Side-chain edits at the interface between a nanobody and toxin CcdB

The site on toxin CcdB from Azospirillaceae posed a mixed chemical problem. Leucine, methionine and proline side chains lay across its strands and loops, alongside aspartates, histidines and an asparagine. A binder had to cover nonpolar surface while accommodating polar groups that would otherwise face water.

Target sequence: MRHLDVCINPDAAGSPDHPVPYLLVVQGDHVEVATSRVVIPLARLHPGSPVARELTPVVEVAGERLVVMSPLIAGIPVRDIGPAVASLTERHSEIRRAIDVLTGDF

Starting nanobody sequence: EVQLVESGGGLVQPGRSLTLSCAASGSTYRYPFNGWYRQAPGKQRELVAAIILDGIEYADSVKGRFTISRDNAKNSIYLQMNSLRPEDTALYYCARVTSRNVLKVYWGQGTQVTVSS

Co-folded model of the target and the binder:
Amino acid sequence: MRHLDVCINPDAAGSPDHPVPYLLVVQGDHVEVATSRVVIPLARLHPGSPVARELTPVVEVAGERLVVMSPLIAGIPVRDIGPAVASLTERHSEIRRAIDVLTGDF
Amino acid sequence: EVQLVESGGGLVQPGRSLTLSCAASGSTYRYPFNGWYRQAPGKQRELVAAIILDGIEYADSVKGRFTISRDNAKNSIYLQMNSLRPEDTALYYCARVTSRNVLKVYWGQGTQVTVSS
């Protein structure tokens, strides 16, 4: 799994109504930690969506709108992260900005 | 381990109101995701209302009639259901995510709401 991969949350497997279907890998590819990855959970949106903000941007994966829950950034054991099914590399600047807002002026 | 218990369901006539409650057992956690879902017979479970971080979302079919709220001191969320209609008949579930384990969604067992003459 690589930087900005969208990975399945195994807890959501087989459940189309699960509120947190994916995990976004935000750990840099050059970071040498074999047993864990830093991720941000992606939550399902519904009609009447929340306002997209720099801290919590709204992205699309496989035609589905998801909120990037940046304040819930976490280090997760690799074995608890499902396979990659998409990438958000085209949204790199938005994701980077969300992390900068979360952690200060980088 | 978190256990969620729904209550407040019942049989009511159209146009009446009900309040559903969902209490979390165990230690008090922060819950960045809180939602009410419903499942009618033969249909997929659908989101009714949610509190996601600081935002509140409603399904279009309930907007203006239902209100989700949260009481952190009681470790609970509520669904105020006004102007109930027969199509609101369903088994209602709460779902919550704690900040301690953002991968895990906890579900309650459900409370039945039946709206009928």
């Amino acid at each position: 799994m690589r930087h900005l991969d969208v990975c399945i949350n195994p807890d959501a497997a087989g459940s189309p109504d699960h509120p947190v279907p994916y995990l976004l890998v935000v750990q840099g590819d050059h970071v040498e930690v074999a047993t864990s990855r830093v991720v941000i959970p992606l939550a399902r949106l519904h009609p009447g969506s929340p306002v997209a903000r720099e801290l919590t941007p709204v992205v699309e994966v496989a035609g589905e709108r998801l909120v990037v829950m940046s304040p819930l950034i976490a280090g997760i054991p690799v074995r608890d992260i499902g396979p990659a099914v998409a990438s958000l590399t085209e949204r790199h600047s938005e994701i980077r900005r969300a992390i900068d807002v979360l952690t200060g002026d980088f | 381990e978190v256990q969620l218990v729904e209550s407040g369901g019942g049989l009511v006539q159209p146009g009446r109101s009900l309040t559903l409650s969902c209490a979390a057992s165990g230690s008090t956690y922060r819950y960045p995701f809180n939602g009410w879902y419903r499942q009618a017979p033969g249909k997929q479970r659908e989101l009714v209302a949610a509190i996601i971080l600081d935002g509140i979302e409603y399904a279009d079919s309930v907007k203006g009639r239902f209100t989700i709220s949260r009481d952190n001191a009681k470790n609970s969320i509520y669904l105020q259901m006004n102007s109930l209609r027969p199509e609101d008949t369903a088994l209602y579930y709460c779902a919550r995510v704690t900040s301690r384990n953002v991968l895990k969604v906890y579900w309650g067992q459900g409370t039945q709401v039946t709206v009928s003459s």

Nothing was measured in a laboratory: all structures and outcomes were computed predictions. Residues were numbered sequentially along each chain, without an antibody numbering scheme. The starting nanobody met the target through its three binding loops (CDR1, CDR2 and CDR3) and part of its framework. Each mutant was made from the best design so far, and its edits were carried forward only where stated.

1. With F33L in CDR1, the complex was predicted to be much tighter than with the starting design. The phenylalanine had rested against target P19, whereas the leucine met target L45 and L72. Binder L47 also gained contact with target L45 and P47, and binder E57 with target P47. The smaller, branched side chain probably fitted among the target's leucines and let the neighbouring surface close up. The edit was carried forward.

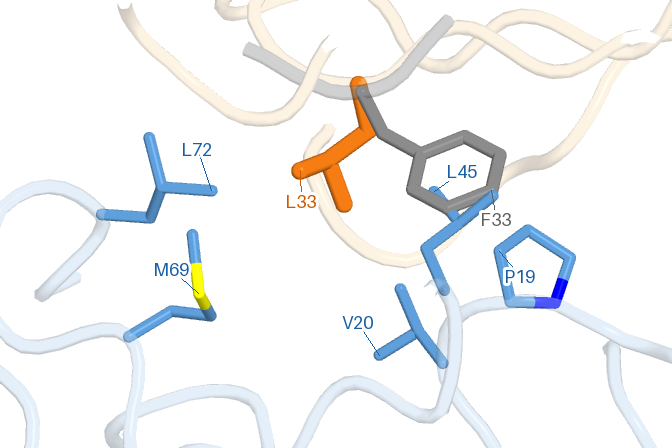
Binder edit F33L near target P19, L45 and L72, with the old side chain gray, the new one orange and target residues blue. Each close-up shows one of several predicted models, with close polar atoms joined by dashes; the text counts only contacts that most of the models share.

2. The mutant combining I52L in CDR2 with V102Y in CDR3 was modelled as a much weaker binder than the best design so far. Binder I52 had touched target L45, H46 and M69, but leucine only grazed target R44 and M69. The tyrosine kept valine's contact with target P41 and added L72 and A74, while binder L33 lost target L45 and binder L103 lost its packing against target N9. Neither edit could be blamed alone.

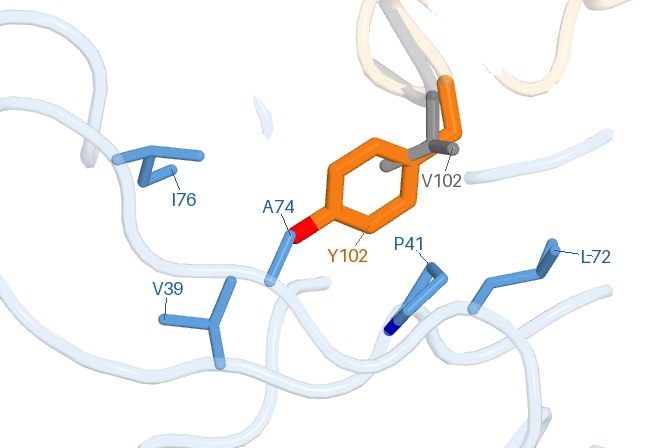
Binder edit V102Y with target P41, L72 and A74.

3. Introducing V102S was predicted to lower binding. Valine had sat against target P41, whereas serine only brushed P41, L72 and A74. The salt bridge from binder K104 to target D11 disappeared, as did the packing of binder L103 and W107 against target N9 and D17, respectively. A small hydroxyl side chain probably covered this nonpolar patch poorly.

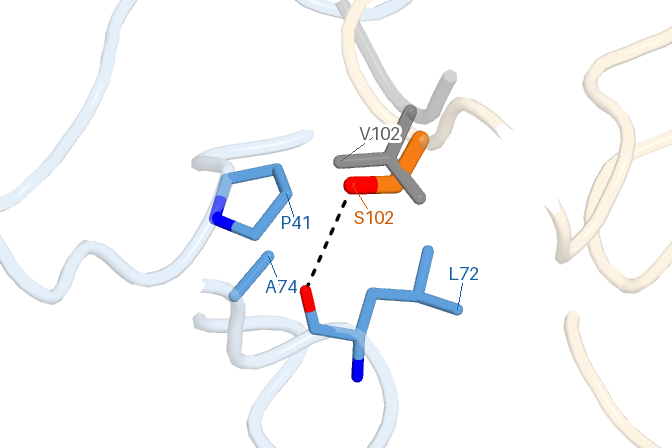
Binder edit V102S beside target P41, L72 and A74.

4. For L53R in CDR2, the computed outcome was a large impairment. The leucine had lain across target M69, P71 and L72, but the mutant could not be placed reliably on the target, so its contacts were unknown. Bringing a charged group onto a hydrophobic patch was a plausible cause.

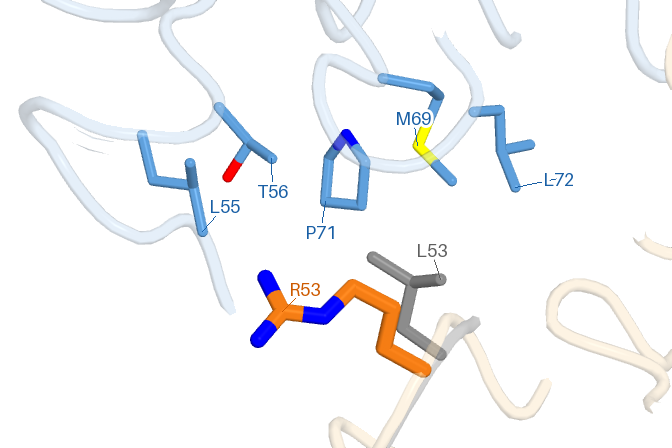
Binder edit L53R with target M69, P71 and L72.

5. The complex bearing I52L and the CDR3 edit K104W was expected to be far looser than that of the best design so far. Binder I52 had contacted target L45, H46 and M69, and binder K104 had paired with target D11. No dependable arrangement emerged for the mutant. Tryptophan could not supply the lysine's charge, but its effect was not separated from that of I52L.

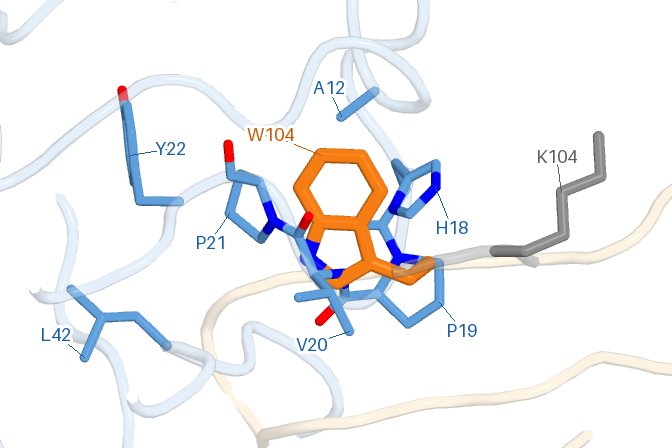
Binder edit K104W, laid onto the earlier design's pose, near target H18, P19, V20 and Y22.

6. In predicted binding, the CDR1 mutant G35R fell far short of the best design so far. Glycine had only skirted target L45, while arginine reached target P19 and hydrogen-bonded to the backbone of target R44. However, binder L33 exchanged target L45 and L72 for A43 and M69, and binder L47 lost target L45. The added bulk apparently disturbed packing that was worth more than the new hydrogen bond.

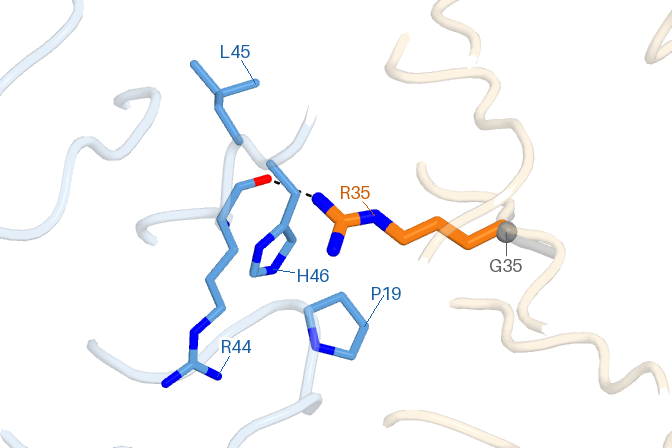
Binder edit G35R among target P19, R44, L45 and H46.

7. The CDR3 mutant carrying V97G and L103F was computed to be a weaker binder. Glycine gave up valine's marginal contact with target P19 and V20. Phenylalanine kept the backbone hydrogen bond to target N9 and the contacts with target L23 and I76, but no longer nestled against N9. Binder W107 also lost target D17. Either the trimmed side chain or the larger ring could have been responsible.

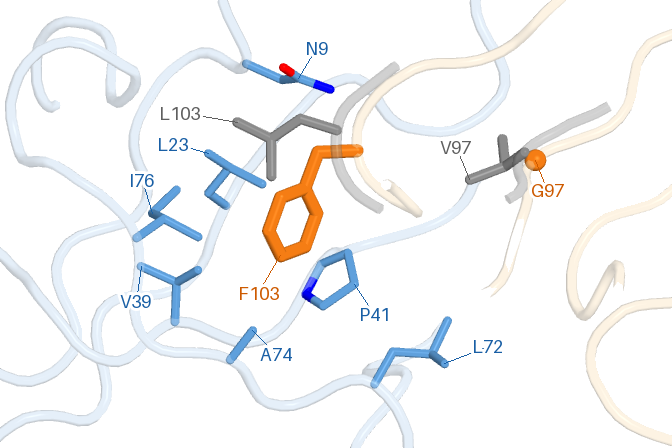
Binder edits L103F and V97G with target N9, L23 and I76.

8. Introducing K104R was expected to reduce binding. Lysine had formed a salt bridge with target D11, whereas arginine scarcely reached that residue. Since the positive charge was conserved, the pairing seemed to depend also on the length of the side chain and the shape of its charged end.

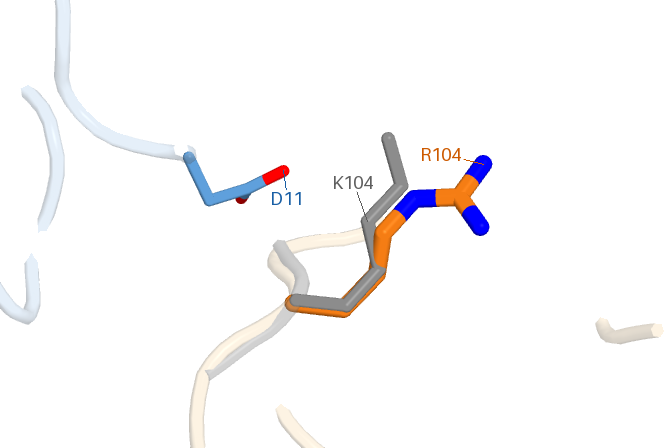
Binder edit K104R beside target D11.

9. L53I amounted to a large predicted impairment. Leucine had spanned target M69, P71 and L72, and isoleucine retained only P71. Binder L33 moved from target L45 and L72 to M69, and binder L47 lost target L45. The two isomers were similarly hydrophobic, which suggested that branching next to the backbone gave the wrong shape for this patch.

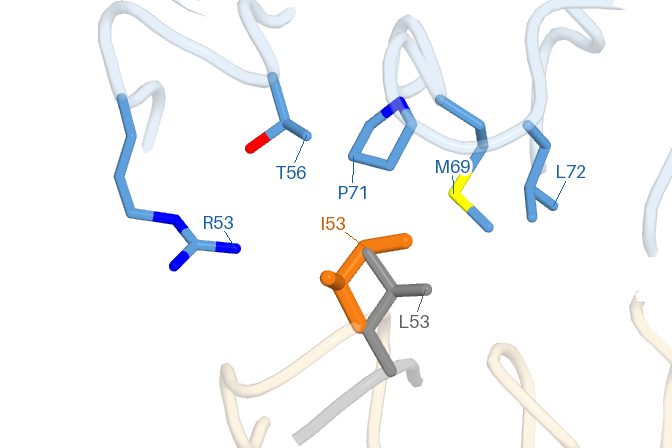
Binder edit L53I near target M69, P71 and L72.

10. With L33P in CDR1 and Y58A in CDR2, the modelled complex was much looser. Binder L33 had bridged target L45 and L72, while binder Y58 had only brushed target P47. The mutant's placement was too uncertain to assign new contacts. Proline may have removed packing and constrained the backbone, although the loss of the tyrosine could also have mattered.

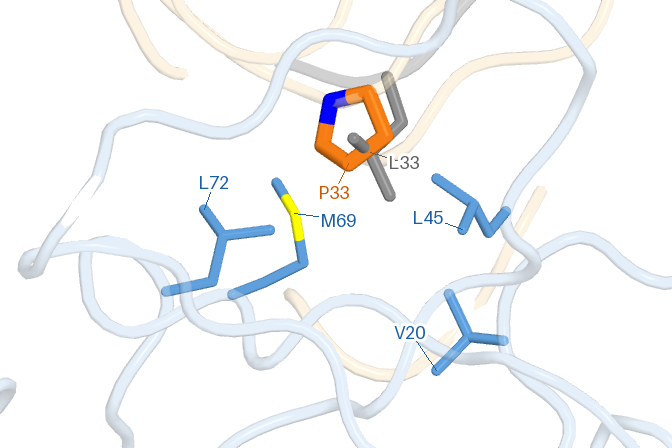
Binder edit L33P with target V20, L45, M69 and L72.

11. The predicted binding of the L103T mutant surpassed that of the best design so far. Threonine preserved the backbone hydrogen bond to target N9 and the contacts with target L23 and I76, giving up only leucine's packing against N9. No new contact explained the gain, though a compact, partly polar side chain may have suited this mixed surface. The edit was carried forward alongside F33L.

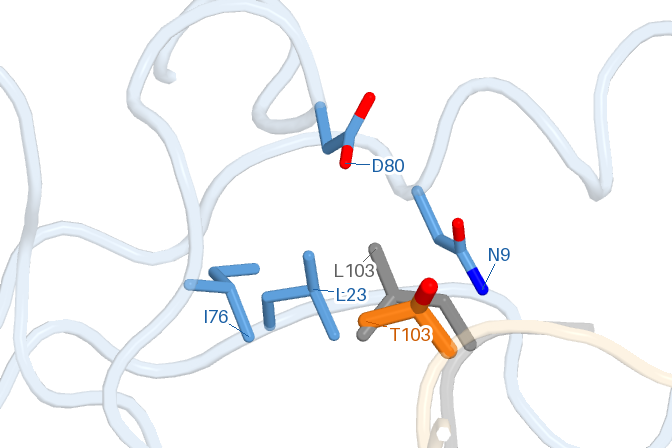
Binder edit L103T among target N9, L23, I76 and D80.

12. Set against the best design so far, the CDR1 mutant P32M was predicted to be a much weaker binder. Methionine touched target L72 as proline had, but the nanobody shifted on the target. Binder L33 left target L45 and L72 for P19 and M69, binder Y37 met target P19, and binder L47 lost target L45. The rigid proline had perhaps held the adjacent leucine in position.

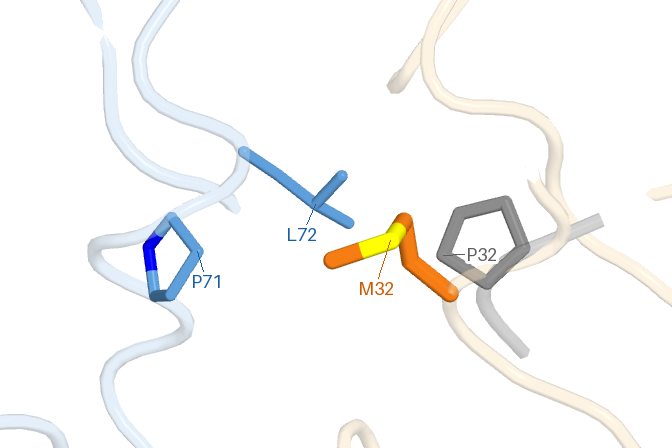
Binder edit P32M beside target P71 and L72.

13. Introducing V102H was computed to lower binding sharply. Valine by then contacted both target P41 and L72. Histidine stayed against L72 and hydrogen-bonded to its backbone, but released P41. Binder L33 traded target L45 for M69, and binder L47 and E57 both lost target P47. Like serine, this polar replacement seemed a poor match for the nonpolar patch.

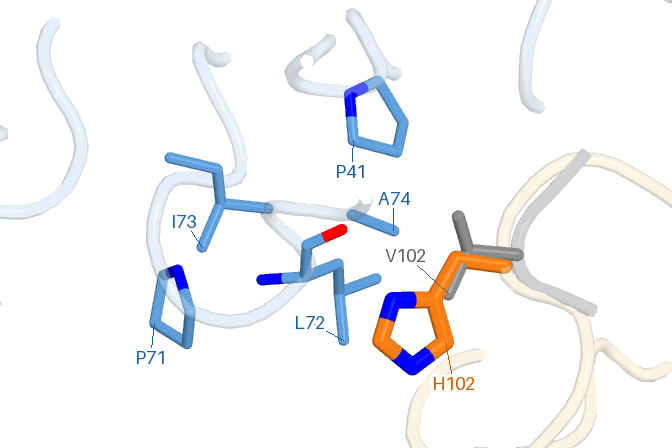
Binder edit V102H with target P41, L72 and A74.

14. For N34H in CDR1, the prediction was a large impairment. Asparagine had made only glancing contact with target L45, and histidine made no persistent contact. Nevertheless, the nanobody changed position, separating binder L33 from target L45 and L72, and binder L47 from target L45. The asparagine's role was probably indirect, perhaps in supporting the shape of CDR1.

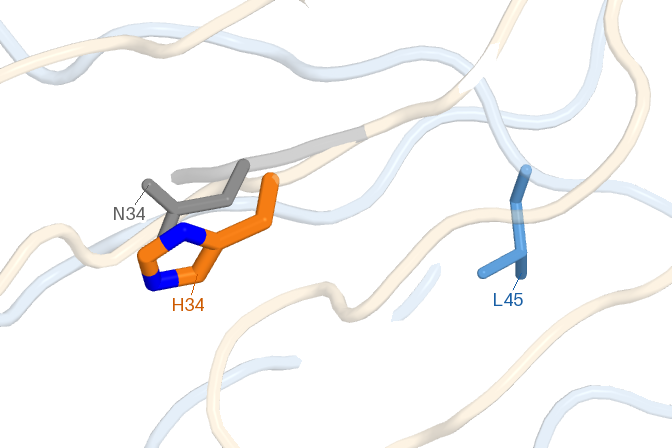
Binder edit N34H near target L45.

15. The complex bearing E57N in CDR2 and V102L was predicted to be far looser. Binder residue 57 moved from target P47 to S49, and the leucine at 102 kept target L72 but lost P41. Binder L33 and L47 both lost target L45, and the latter also lost target P47. Hydrophobicity alone may not have sufficed at binder position 102, but the paired edit left that uncertain.

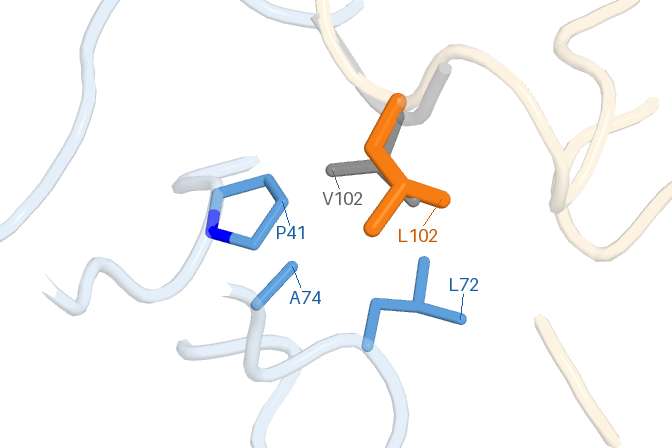
Binder edit V102L beside target P41, L72 and A74.

16. In modelled binding, the CDR3 mutant with T98G and V105A outperformed the best design so far. Binder residue 98 had no lasting target contact in either form. Alanine retained valine's backbone hydrogen bond to target D11 and its contacts with target H18 and P19. Binder V97 settled against target P19, while binder R45 lost its packing against target D17. Smaller side chains may have let the loop seat better, but neither edit was tested alone. Both were carried forward.

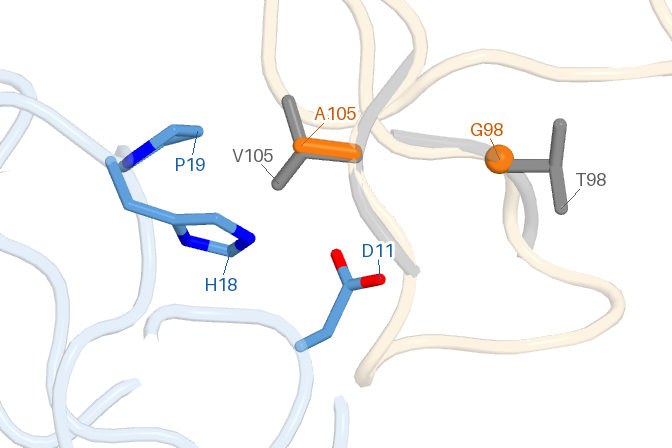
Binder edits V105A and T98G with target D11, H18 and P19.

17. The mutant combining N34L and E57Y was expected to be a much weaker binder. Leucine lacked asparagine's faint contact with target L45, and tyrosine lay against target H46, whereas glutamate had met P47. Binder V102 gained target A74, but binder L33 slipped from target L45 and L72 to M69, and binder L47 lost target L45. These losses resembled those with N34H, although E57Y could have contributed.

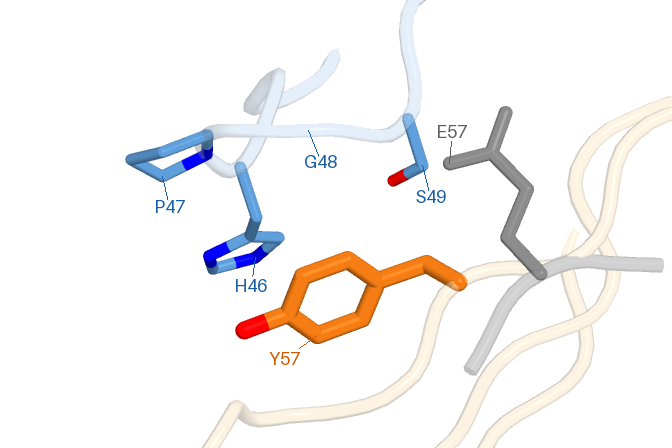
Binder edit E57Y near target H46, P47, G48 and S49.

18. Introducing N34R was predicted to lower binding greatly. The asparagine's light touch on target L45 vanished, and arginine found no stable partner on the target. The nanobody shifted, bringing binder R45, L53 and E57 against target D17, T56 and S49, respectively. Binder L33 again lost target L45 and L72, and binder L47 lost target L45, consistent with a structural role for the asparagine.

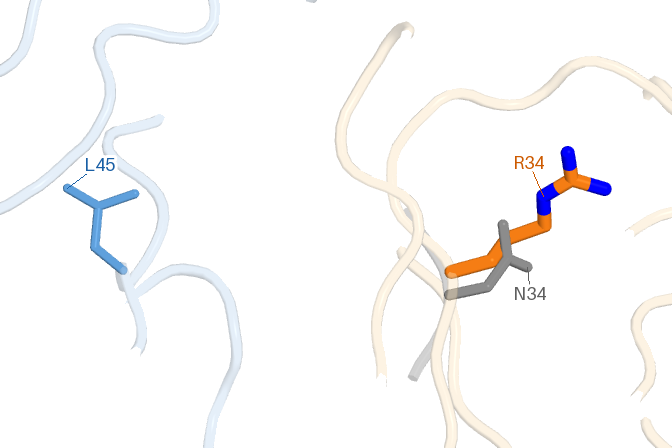
Binder edit N34R beside target L45.

The best design overall carried F33L, T98G, L103T and V105A. It was predicted to bind far better than the starting design, and its interface was modelled with confidence.

Final nanobody sequence: EVQLVESGGGLVQPGRSLTLSCAASGSTYRYPLNGWYRQAPGKQRELVAAIILDGIEYADSVKGRFTISRDNAKNSIYLQMNSLRPEDTALYYCARVGSRNVTKAYWGQGTQVTVSS

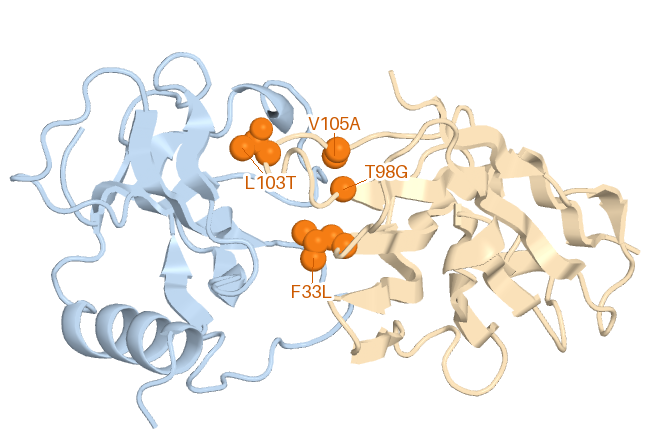
The whole final complex, with the target pale blue, the binder pale orange and the side chains that differed from the start as orange spheres.

The predictions favoured closely fitted aliphatic side chains over the target's nonpolar surface. Binder L33 bridged target L45 and L72, binder L53 covered target M69, P71 and L72, and binder V102 met target P41 and L72. Binder L47 and I52 completed the packing around target L45. Every large predicted loss with interpretable contacts included the separation of binder L33 from target L45. Proline at binder position 32 and asparagine at 34 were also preferred, probably because they positioned that leucine.

On the polar side, the favoured design had salt bridges from binder K104 to target D11 and from binder R45 to target D17. Binder positions 103 and 105 hydrogen-bonded to target N9 and D11 through the backbone, and compact side chains sufficed there: threonine at 103, and alanine at 105 when paired with glycine at 98. The predictions argued against arginine at binder positions 35 and 104, phenylalanine at 33, charge or branching next to the backbone at 53, and polar side chains at 102. They also disfavoured new hydrogen bonds gained at the cost of the packing around target L45.